# Side-chain changes in a minibinder against a bacterial DUF2255 family protein

The starting design was a 90-residue helical minibinder that lay against its target, a bacterial DUF2255 family protein, mainly through helices 1 and 4. All structures and outcomes described here were computed, and none was measured.

Target sequence: MVEKKTFSREVIAKIDSERILGIRAGSDASHRVIGIWAVVVEGRVFVRSWSMEPRSWWRTFLEDPYGEIFVAKRKRGIKVRAVQVKSEKMKEKVSAAYREKYNTRGSIGYVEDMSRSPSRDTTTELCRV

Starting design: NNNEDDAEILFAFVRKLEAVKEQFEANGGTMSPEEFEELVRSIASFLADFYGQDEEELLRRMRRIVRENEGDAALQLEMLLDFFGAMFMQ

Backbone model:
Amino acid sequence: MVEKKTFSREVIAKIDSERILGIRAGSDASHRVIGIWAVVVEGRVFVRSWSMEPRSWWRTFLEDPYGEIFVAKRKRGIKVRAVQVKSEKMKEKVSAAYREKYNTRGSIGYVEDMSRSPSRDTTTELCRV
Amino acid sequence: NNNEDDAEILFAFVRKLEAVKEQFEANGGTMSPEEFEELVRSIASFLADFYGQDEEELLRRMRRIVRENEGDAALQLEMLLDFFGAMFMQ
């Protein structure tokens, strides 16, 4: 039971409405802030990776689960801990949330790829620290 | 700190892309081939310079999007912006 905090309603609303979430994986300075697609399910924040590269944010979190997120118009980062999602029921909700949020013709192919392995199995919850 | 600076760079570019979309909508949904090429180069340069991605591969993929959707500027723009977002997931 590592997480005891939730994100504020304001932060959740920003994550839900903005197409790009800034994220930096790990406790050290070796990784830069990148943009990713993120979704909100039941007030909780989830991300998926399309890349299995050794230096990807997802693999970094496997070794060091601490990081930061950044939303538009808010200078200070928000500290998070990454938790790998194992529940297939939650993975289905995350897939549905991606389809709802990223519903343009240019995004459909990416979202469908993310609904399948291996990307589906990278489903990660970002928990407020 | 360095992470806040990185985030600032990222979101400044995101705002630039949002401004392109806003201008497109404000002008009645038009964008010239020259403007699309400028956008393509801007996205590729940003991803290459700040995130180390392969600029030539990015250009090839985005130019293909533009070419394959000729005649549908709204789709061209939409797919380029979605391509930008997707490149962080790869």

Binder helix 1 covered the target surface around I20, G22 and F70, while helix 2 met target R32 to I34. Helix 4 ran from target R105 past R19 to an aromatic patch formed by W37, W50 and Y110. Each variant was built on the template, the best design up to that point. Changed residues always belong to the binder, and their contact partners to the target.

1. A7->F, F11->V and V14->F altered residues that touched target F70, the G22/F70/V71/A72 patch and I20, respectively. Together they greatly decreased predicted affinity. F7 spread onto G22 and V71 and F14 met R19, but V11 had no stable partner. Added bulk nearby apparently could not replace the ring at position 11.

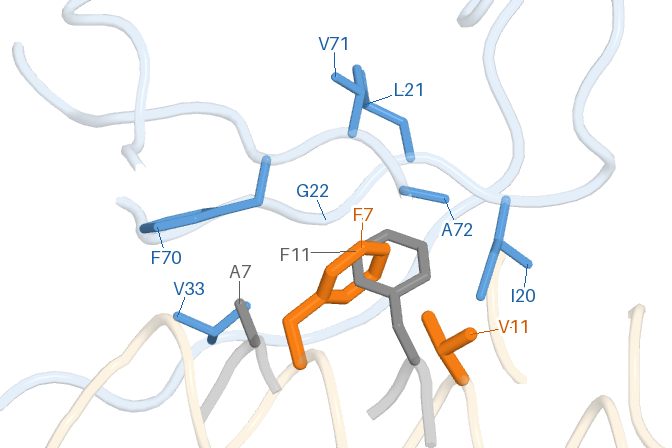
A7->F and F11->V near target G22, F70 and V71, with old side chains gray, new ones orange and target residues blue. Each close-up shows one of several predicted models, with close polar atoms joined by dashes; some don't hold up in repeat predictions, and the text doesn't count them.

2. A7->D and F88->E placed acids where the binder had touched target F70 and I34/G35, respectively. Predicted binding trailed that of the template. D7 lay against V33 and F70, E88 kept only G35, and binder M89 lost its backbone hydrogen bonds to the target. Stripping water from unpaired charges was probably costly.

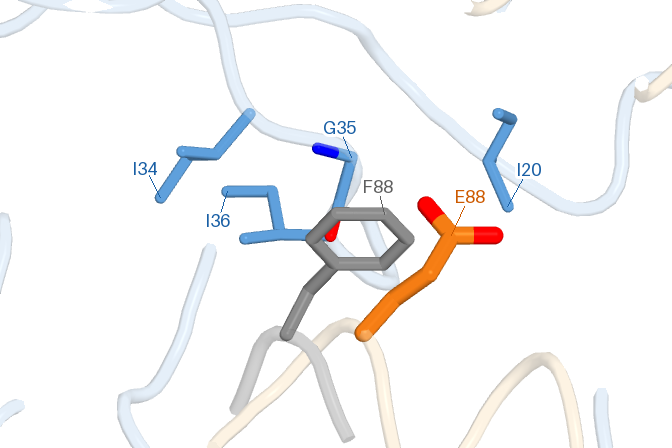
F88->E beside target I34 and G35.

3. L10->F changed a contact with target G35, while F83->Q and A86->I changed residues that grazed and rested on Y110, respectively. These changes were predicted to leave binding about the same. F10 reached I20, V33 and I34, Q83 hydrogen-bonded to Y110, and I86 added W37 and W50. Losses elsewhere may have offset these gains.

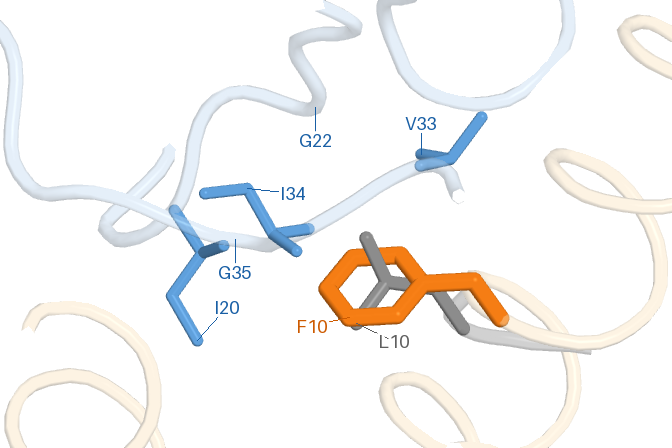
L10->F beside target I20 and V33 to G35.

4. E4->Y and F11->Y replaced residues lying on target K75/R76 and the F70 patch, respectively. Predicted affinity worsened. Y4 kept only K75, and Y11 hydrogen-bonded to the backbone of G22 and F70. Binder L10 and V14 lost contacts, suggesting that helix 1 had shifted to accommodate the tyrosines.

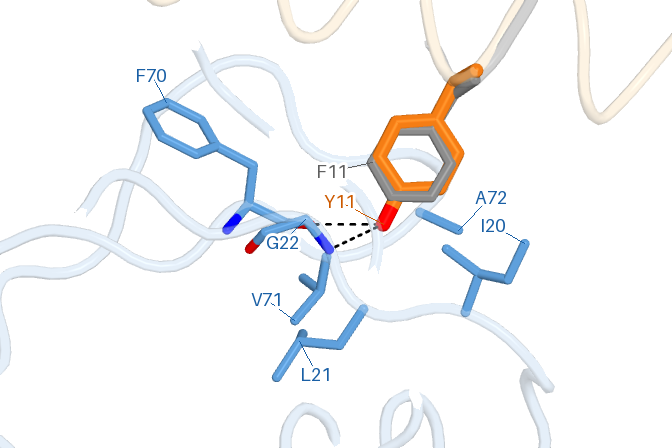
F11->Y with target G22 and F70 to A72.

5. E4->L altered the K75/R76 contact, and D82->Y replaced an acid that paired with target R19 and hydrogen-bonded to T104 and S107. In modelled binding, this was neither a gain nor a loss. L4 retained K75, while Y82 settled against W37, Y102 and Y110, possibly trading polar bonds for packing of similar value.

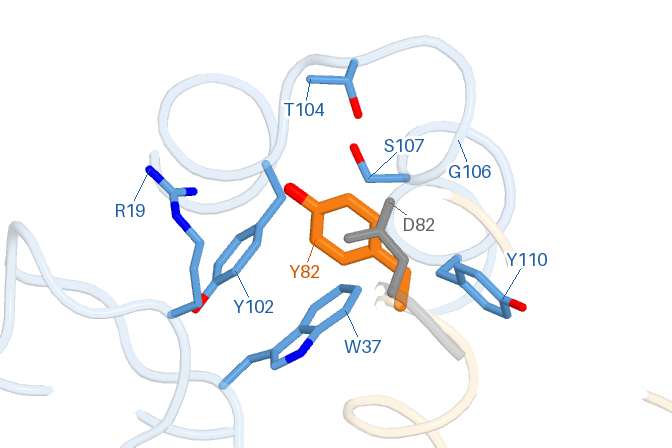
D82->Y among target R19, W37, Y102 and Y110.

6. N3->Q lengthened a residue hydrogen-bonded to target R24 and E68, and E4->Q neutralized the acid beside K75 and R76. The changes did not appreciably alter predicted affinity. Q3 touched R24 and A29 without those bonds, and Q4 kept K75. The bonds therefore seemed to contribute little.

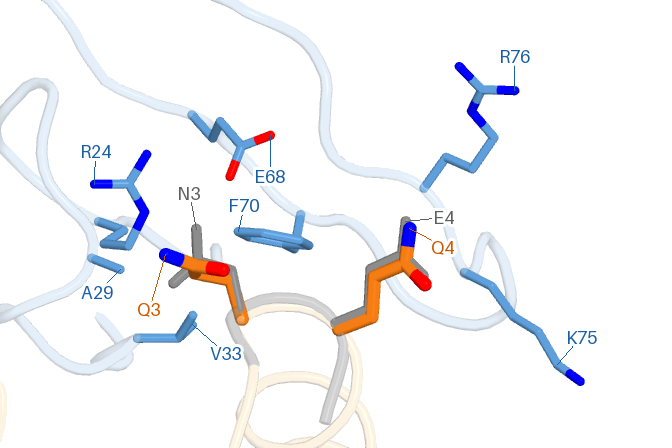
N3->Q and E4->Q near target R24, E68 and K75.

7. E78->D shortened an acid touching target T104 and the R105 backbone, and G85->E added a side chain where glycine had scarcely reached I20 and W37. Predicted binding surpassed that of the template, and both changes were carried forward. D78 kept only T104. E85 packed against R19, I20 and W37, forming a salt bridge with R19 and a hydrogen bond with W37. These bonds offered a plausible explanation, although neither change was tested alone.

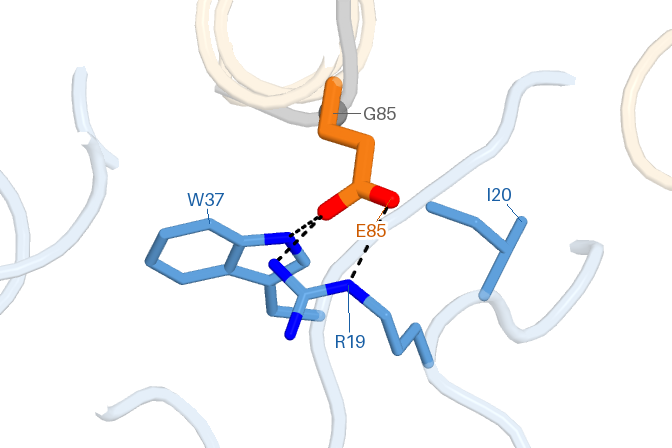
G85->E with target R19, I20 and W37.

8. A7->M enlarged the residue on target F70, and E85->D shortened the acid bound to R19 and W37. The pair was predicted to make a much poorer binder. M7 added G22 and V33, D85 kept the same partners, and binder N3, D6 and F50 each lost packing. Crowding at position 7 or the shorter reach of aspartate may have mattered, but the contacts did not explain the size of the drop.

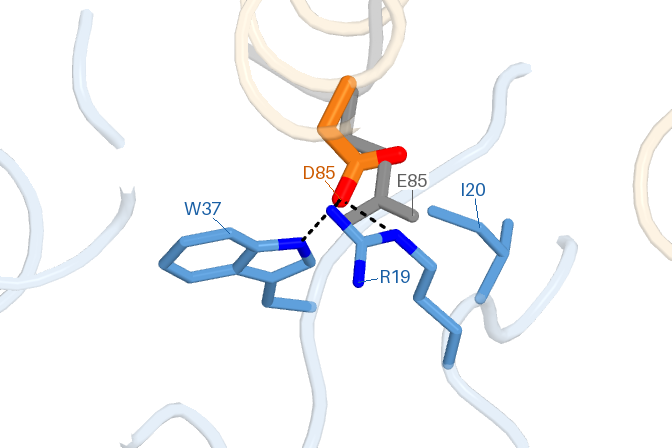
E85->D with target R19, I20 and W37.

9. E4->D shortened the residue beside target K75, and M79->Q replaced one that only brushed G106. Computed affinity declined. Q79 remained marginal, and D4 hardly reached K75 or R76. Since the tolerated leucine and glutamine had both kept K75, reach may have counted for more than charge at position 4.

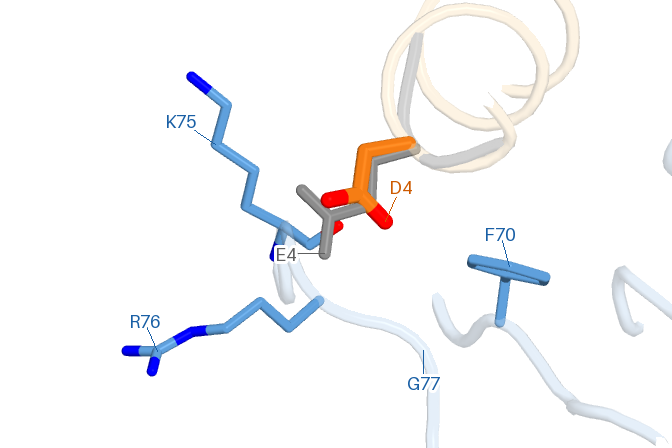
E4->D near target K75 and R76.

10. L75->Y changed a contact with target R105, and M89->I changed one with W37, W50 and M114. In predicted binding, the variant was level with the template. Y75 stayed on R105, and I89 kept both tryptophans while exchanging M114 for Y110, probably an even swap of nonpolar surface.

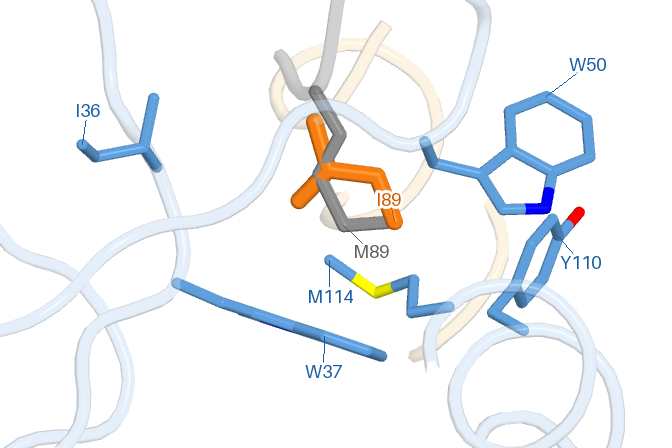
M89->I among target W37, W50, Y110 and M114.

11. L10->T and M89->F replaced residues resting on target I34 and W37/W50/M114, respectively. The changes decreased predicted affinity. T10 merely grazed V33, while F89 added I36 but lost the backbone bonds to W50 and S51. Binder F11 also slipped off V71 and A72, so a less well seated helix 1 may have contributed.

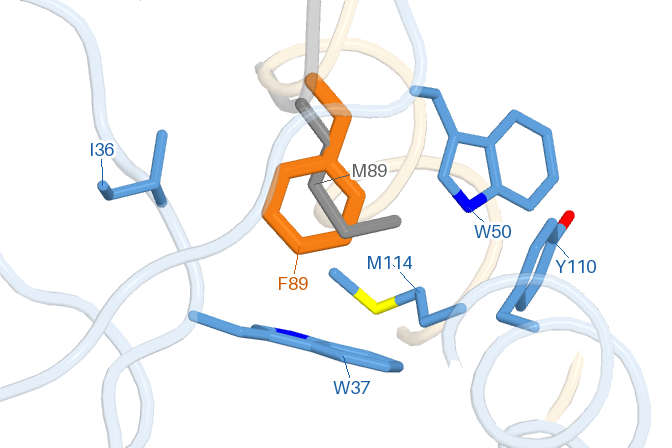
M89->F among target I36, W37, W50 and M114.

12. A86->M enlarged the residue on target Y110, and M89->Q made the W37/W50/M114 contact polar. Modelled binding exceeded that of the template, and both changes were kept. M86 spanned W37, W50 and Y110, while Q89 touched I36 and hydrogen-bonded to the W50 backbone. Position 86 appeared to take over the aromatic patch, freeing position 89 for a polar role.

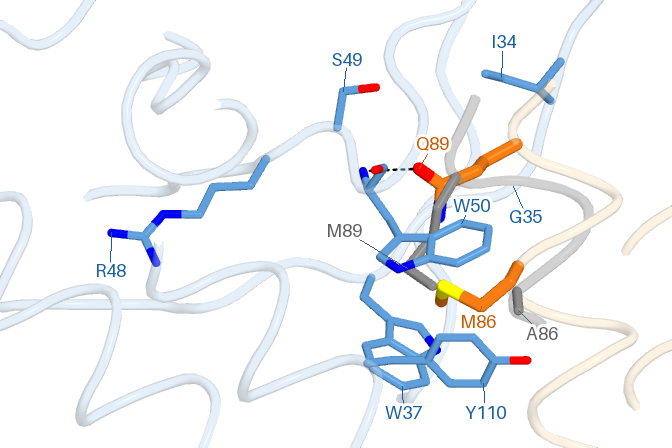
M89->Q and A86->M near target W37, W50 and Y110.

13. L10->P and F83->V changed residues in faint contact with target V33 to G35 and Y110, respectively, and Q89->A trimmed one bonded to the W50 backbone. The result was predicted to be a poorer binder. P10 had no lasting contact, V83 stayed peripheral, and A89 bonded to the G35 backbone instead of W50. Proline, which lacks a backbone NH, may have disturbed helix 1.

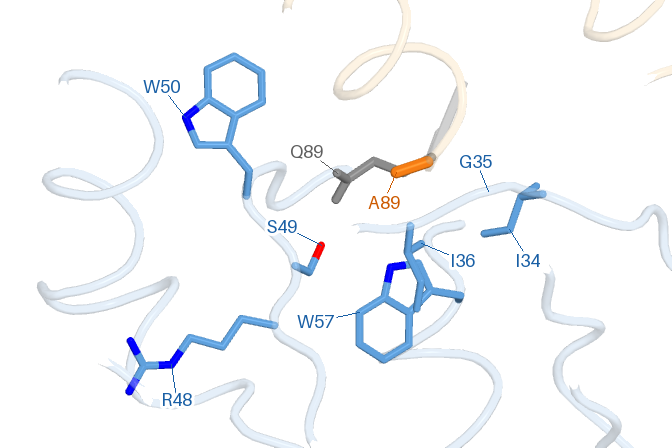
Q89->A near target G35, I36 and W50.

14. F11->M replaced the ring on target I20 and F70 to A72, and E85->W replaced the acid bound to R19 and W37. Predicted affinity fell sharply. M11 found no stable partner, and W85 lay on I20 and G35 with neither polar bond. Two anchors had probably been removed at once.

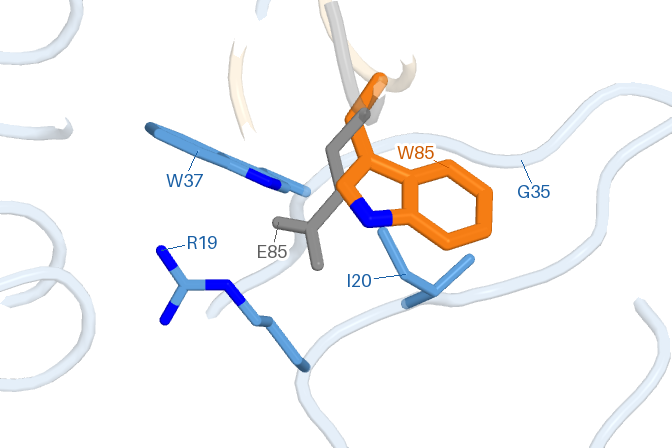
E85->W with target R19, I20, G35 and W37.

15. E4->F, E85->K and F88->H altered contacts with target K75, R19/I20/W37 and I20/G35, respectively. In computed binding, this was a large step backward. F4 kept K75 and H88 bonded to the G35 backbone, but K85 put a positive charge beside R19. Turning a salt bridge into repulsion was a likely contributor.

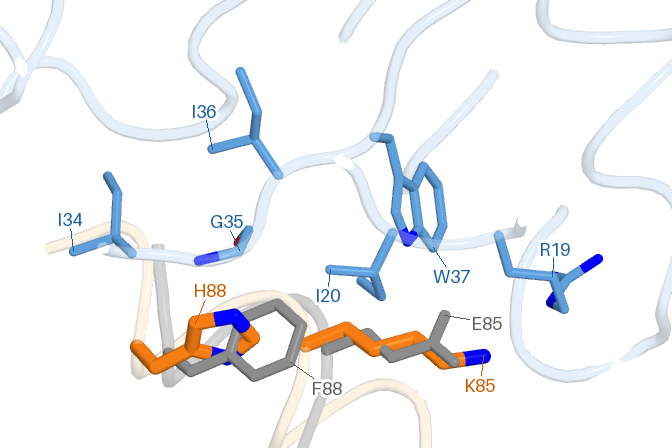
E85->K and F88->H near target R19, G35 and W37.

16. N3->Q changed a residue on target R24, V33 and F70, and D82->S replaced the acid bonded to R19, T104 and S107. Predicted affinity was essentially unaltered. Q3 added A29, and S82 hydrogen-bonded to S107 and the G106 backbone. The lost salt bridge seemed dispensable, as in variant 5.

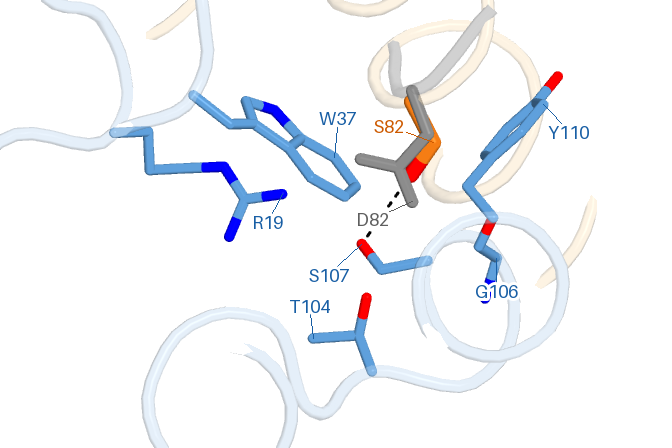
D82->S near target R19, G106 and S107.

17. Y51->W enlarged a ring that touched target I34 and bonded to the V33 backbone, D82->A removed the R19/T104/S107 network, and F88->S removed a ring from I20 and G35. Predicted binding surpassed that of the template, and all three changes were adopted. W51 kept its contacts and added packing against V33, A82 touched only Y110, and S88 formed a backbone bond with G35. Binder D78 gained hydrogen bonds along target T104 to G106. Smaller side chains may have let helix 4 settle better, but no single change could be credited.

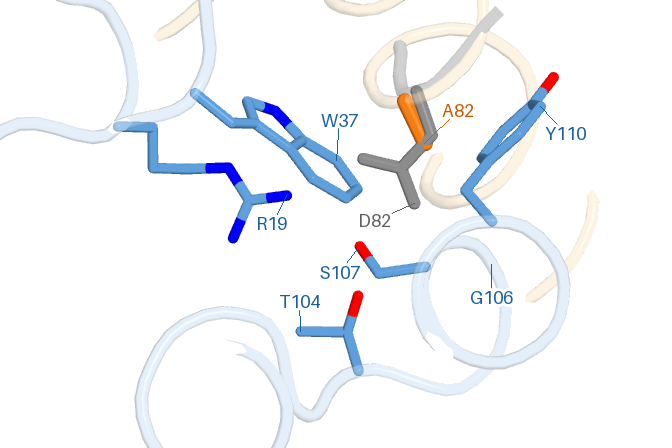
D82->A near target R19, T104, S107 and Y110.

18. F11->W enlarged the ring on target I20 and F70 to A72, D72->E lengthened an acid paired with R105, and Q90->W replaced a residue skimming W50, S51 and E53. These changes were expected to leave binding much as it was. W11 retained F70 and V71 and bonded to the R74 backbone, E72 kept the salt bridge, and W90 rested on S51 and E53. The important interactions were apparently preserved.

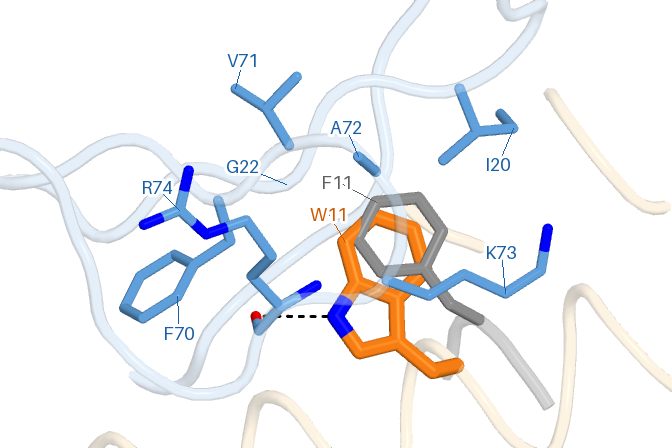
F11->W beside target F70, V71, K73 and R74.

19. A7->W, L75->E and A82->H replaced residues touching target F70, R105 and Y110, respectively. Predicted affinity worsened. E75 formed a salt bridge with R105, and H82 hydrogen-bonded to R19, T104 and S107. However, W7 occupied G22, F70 and V71 while binder F11 lost I20, F70 and V71, suggesting that the two rings competed for one site.

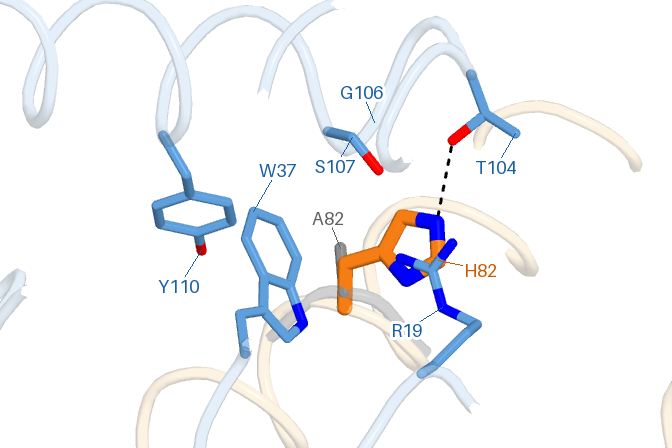
A82->H near target R19, T104 and S107.

The best design overall was variant 17, which carried Y51->W, E78->D, D82->A, G85->E, A86->M, F88->S and M89->Q. It was predicted to bind far better than the starting design, and its interface was modelled with confidence.

Final design: NNNEDDAEILFAFVRKLEAVKEQFEANGGTMSPEEFEELVRSIASFLADFWGQDEEELLRRMRRIVRENEGDAALQLDMLLAFFEMMSQQ

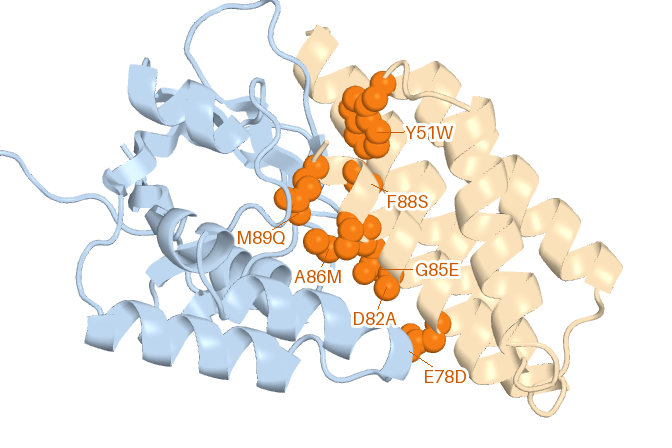
The final complex, with the target pale blue, the binder pale orange and side chains that differ from the start as orange spheres.

Because changes always came in groups, the preferences of single positions remained inferences. On binder helix 1, the predictions favored phenylalanine at position 11 against target F70 to A72, with tryptophan tolerated, and a small alanine beside it at position 7. On helix 2, they favored an aromatic hydrogen-bond donor at position 51, against target V33 and I34.

On helix 4, the predictions favored glutamate at position 85 to engage target R19 and W37, and methionine at 86 to cover W37, W50 and Y110, paired with glutamine at 89 for the W50 backbone. Small residues suited positions 82 and 88, alongside an aspartate at 78 bonded to target T104 to G106. The predictions disfavored variants with bulk or charge at position 7, a nonaromatic residue at 11, threonine or proline at 10, or aspartate, tryptophan or lysine at 85.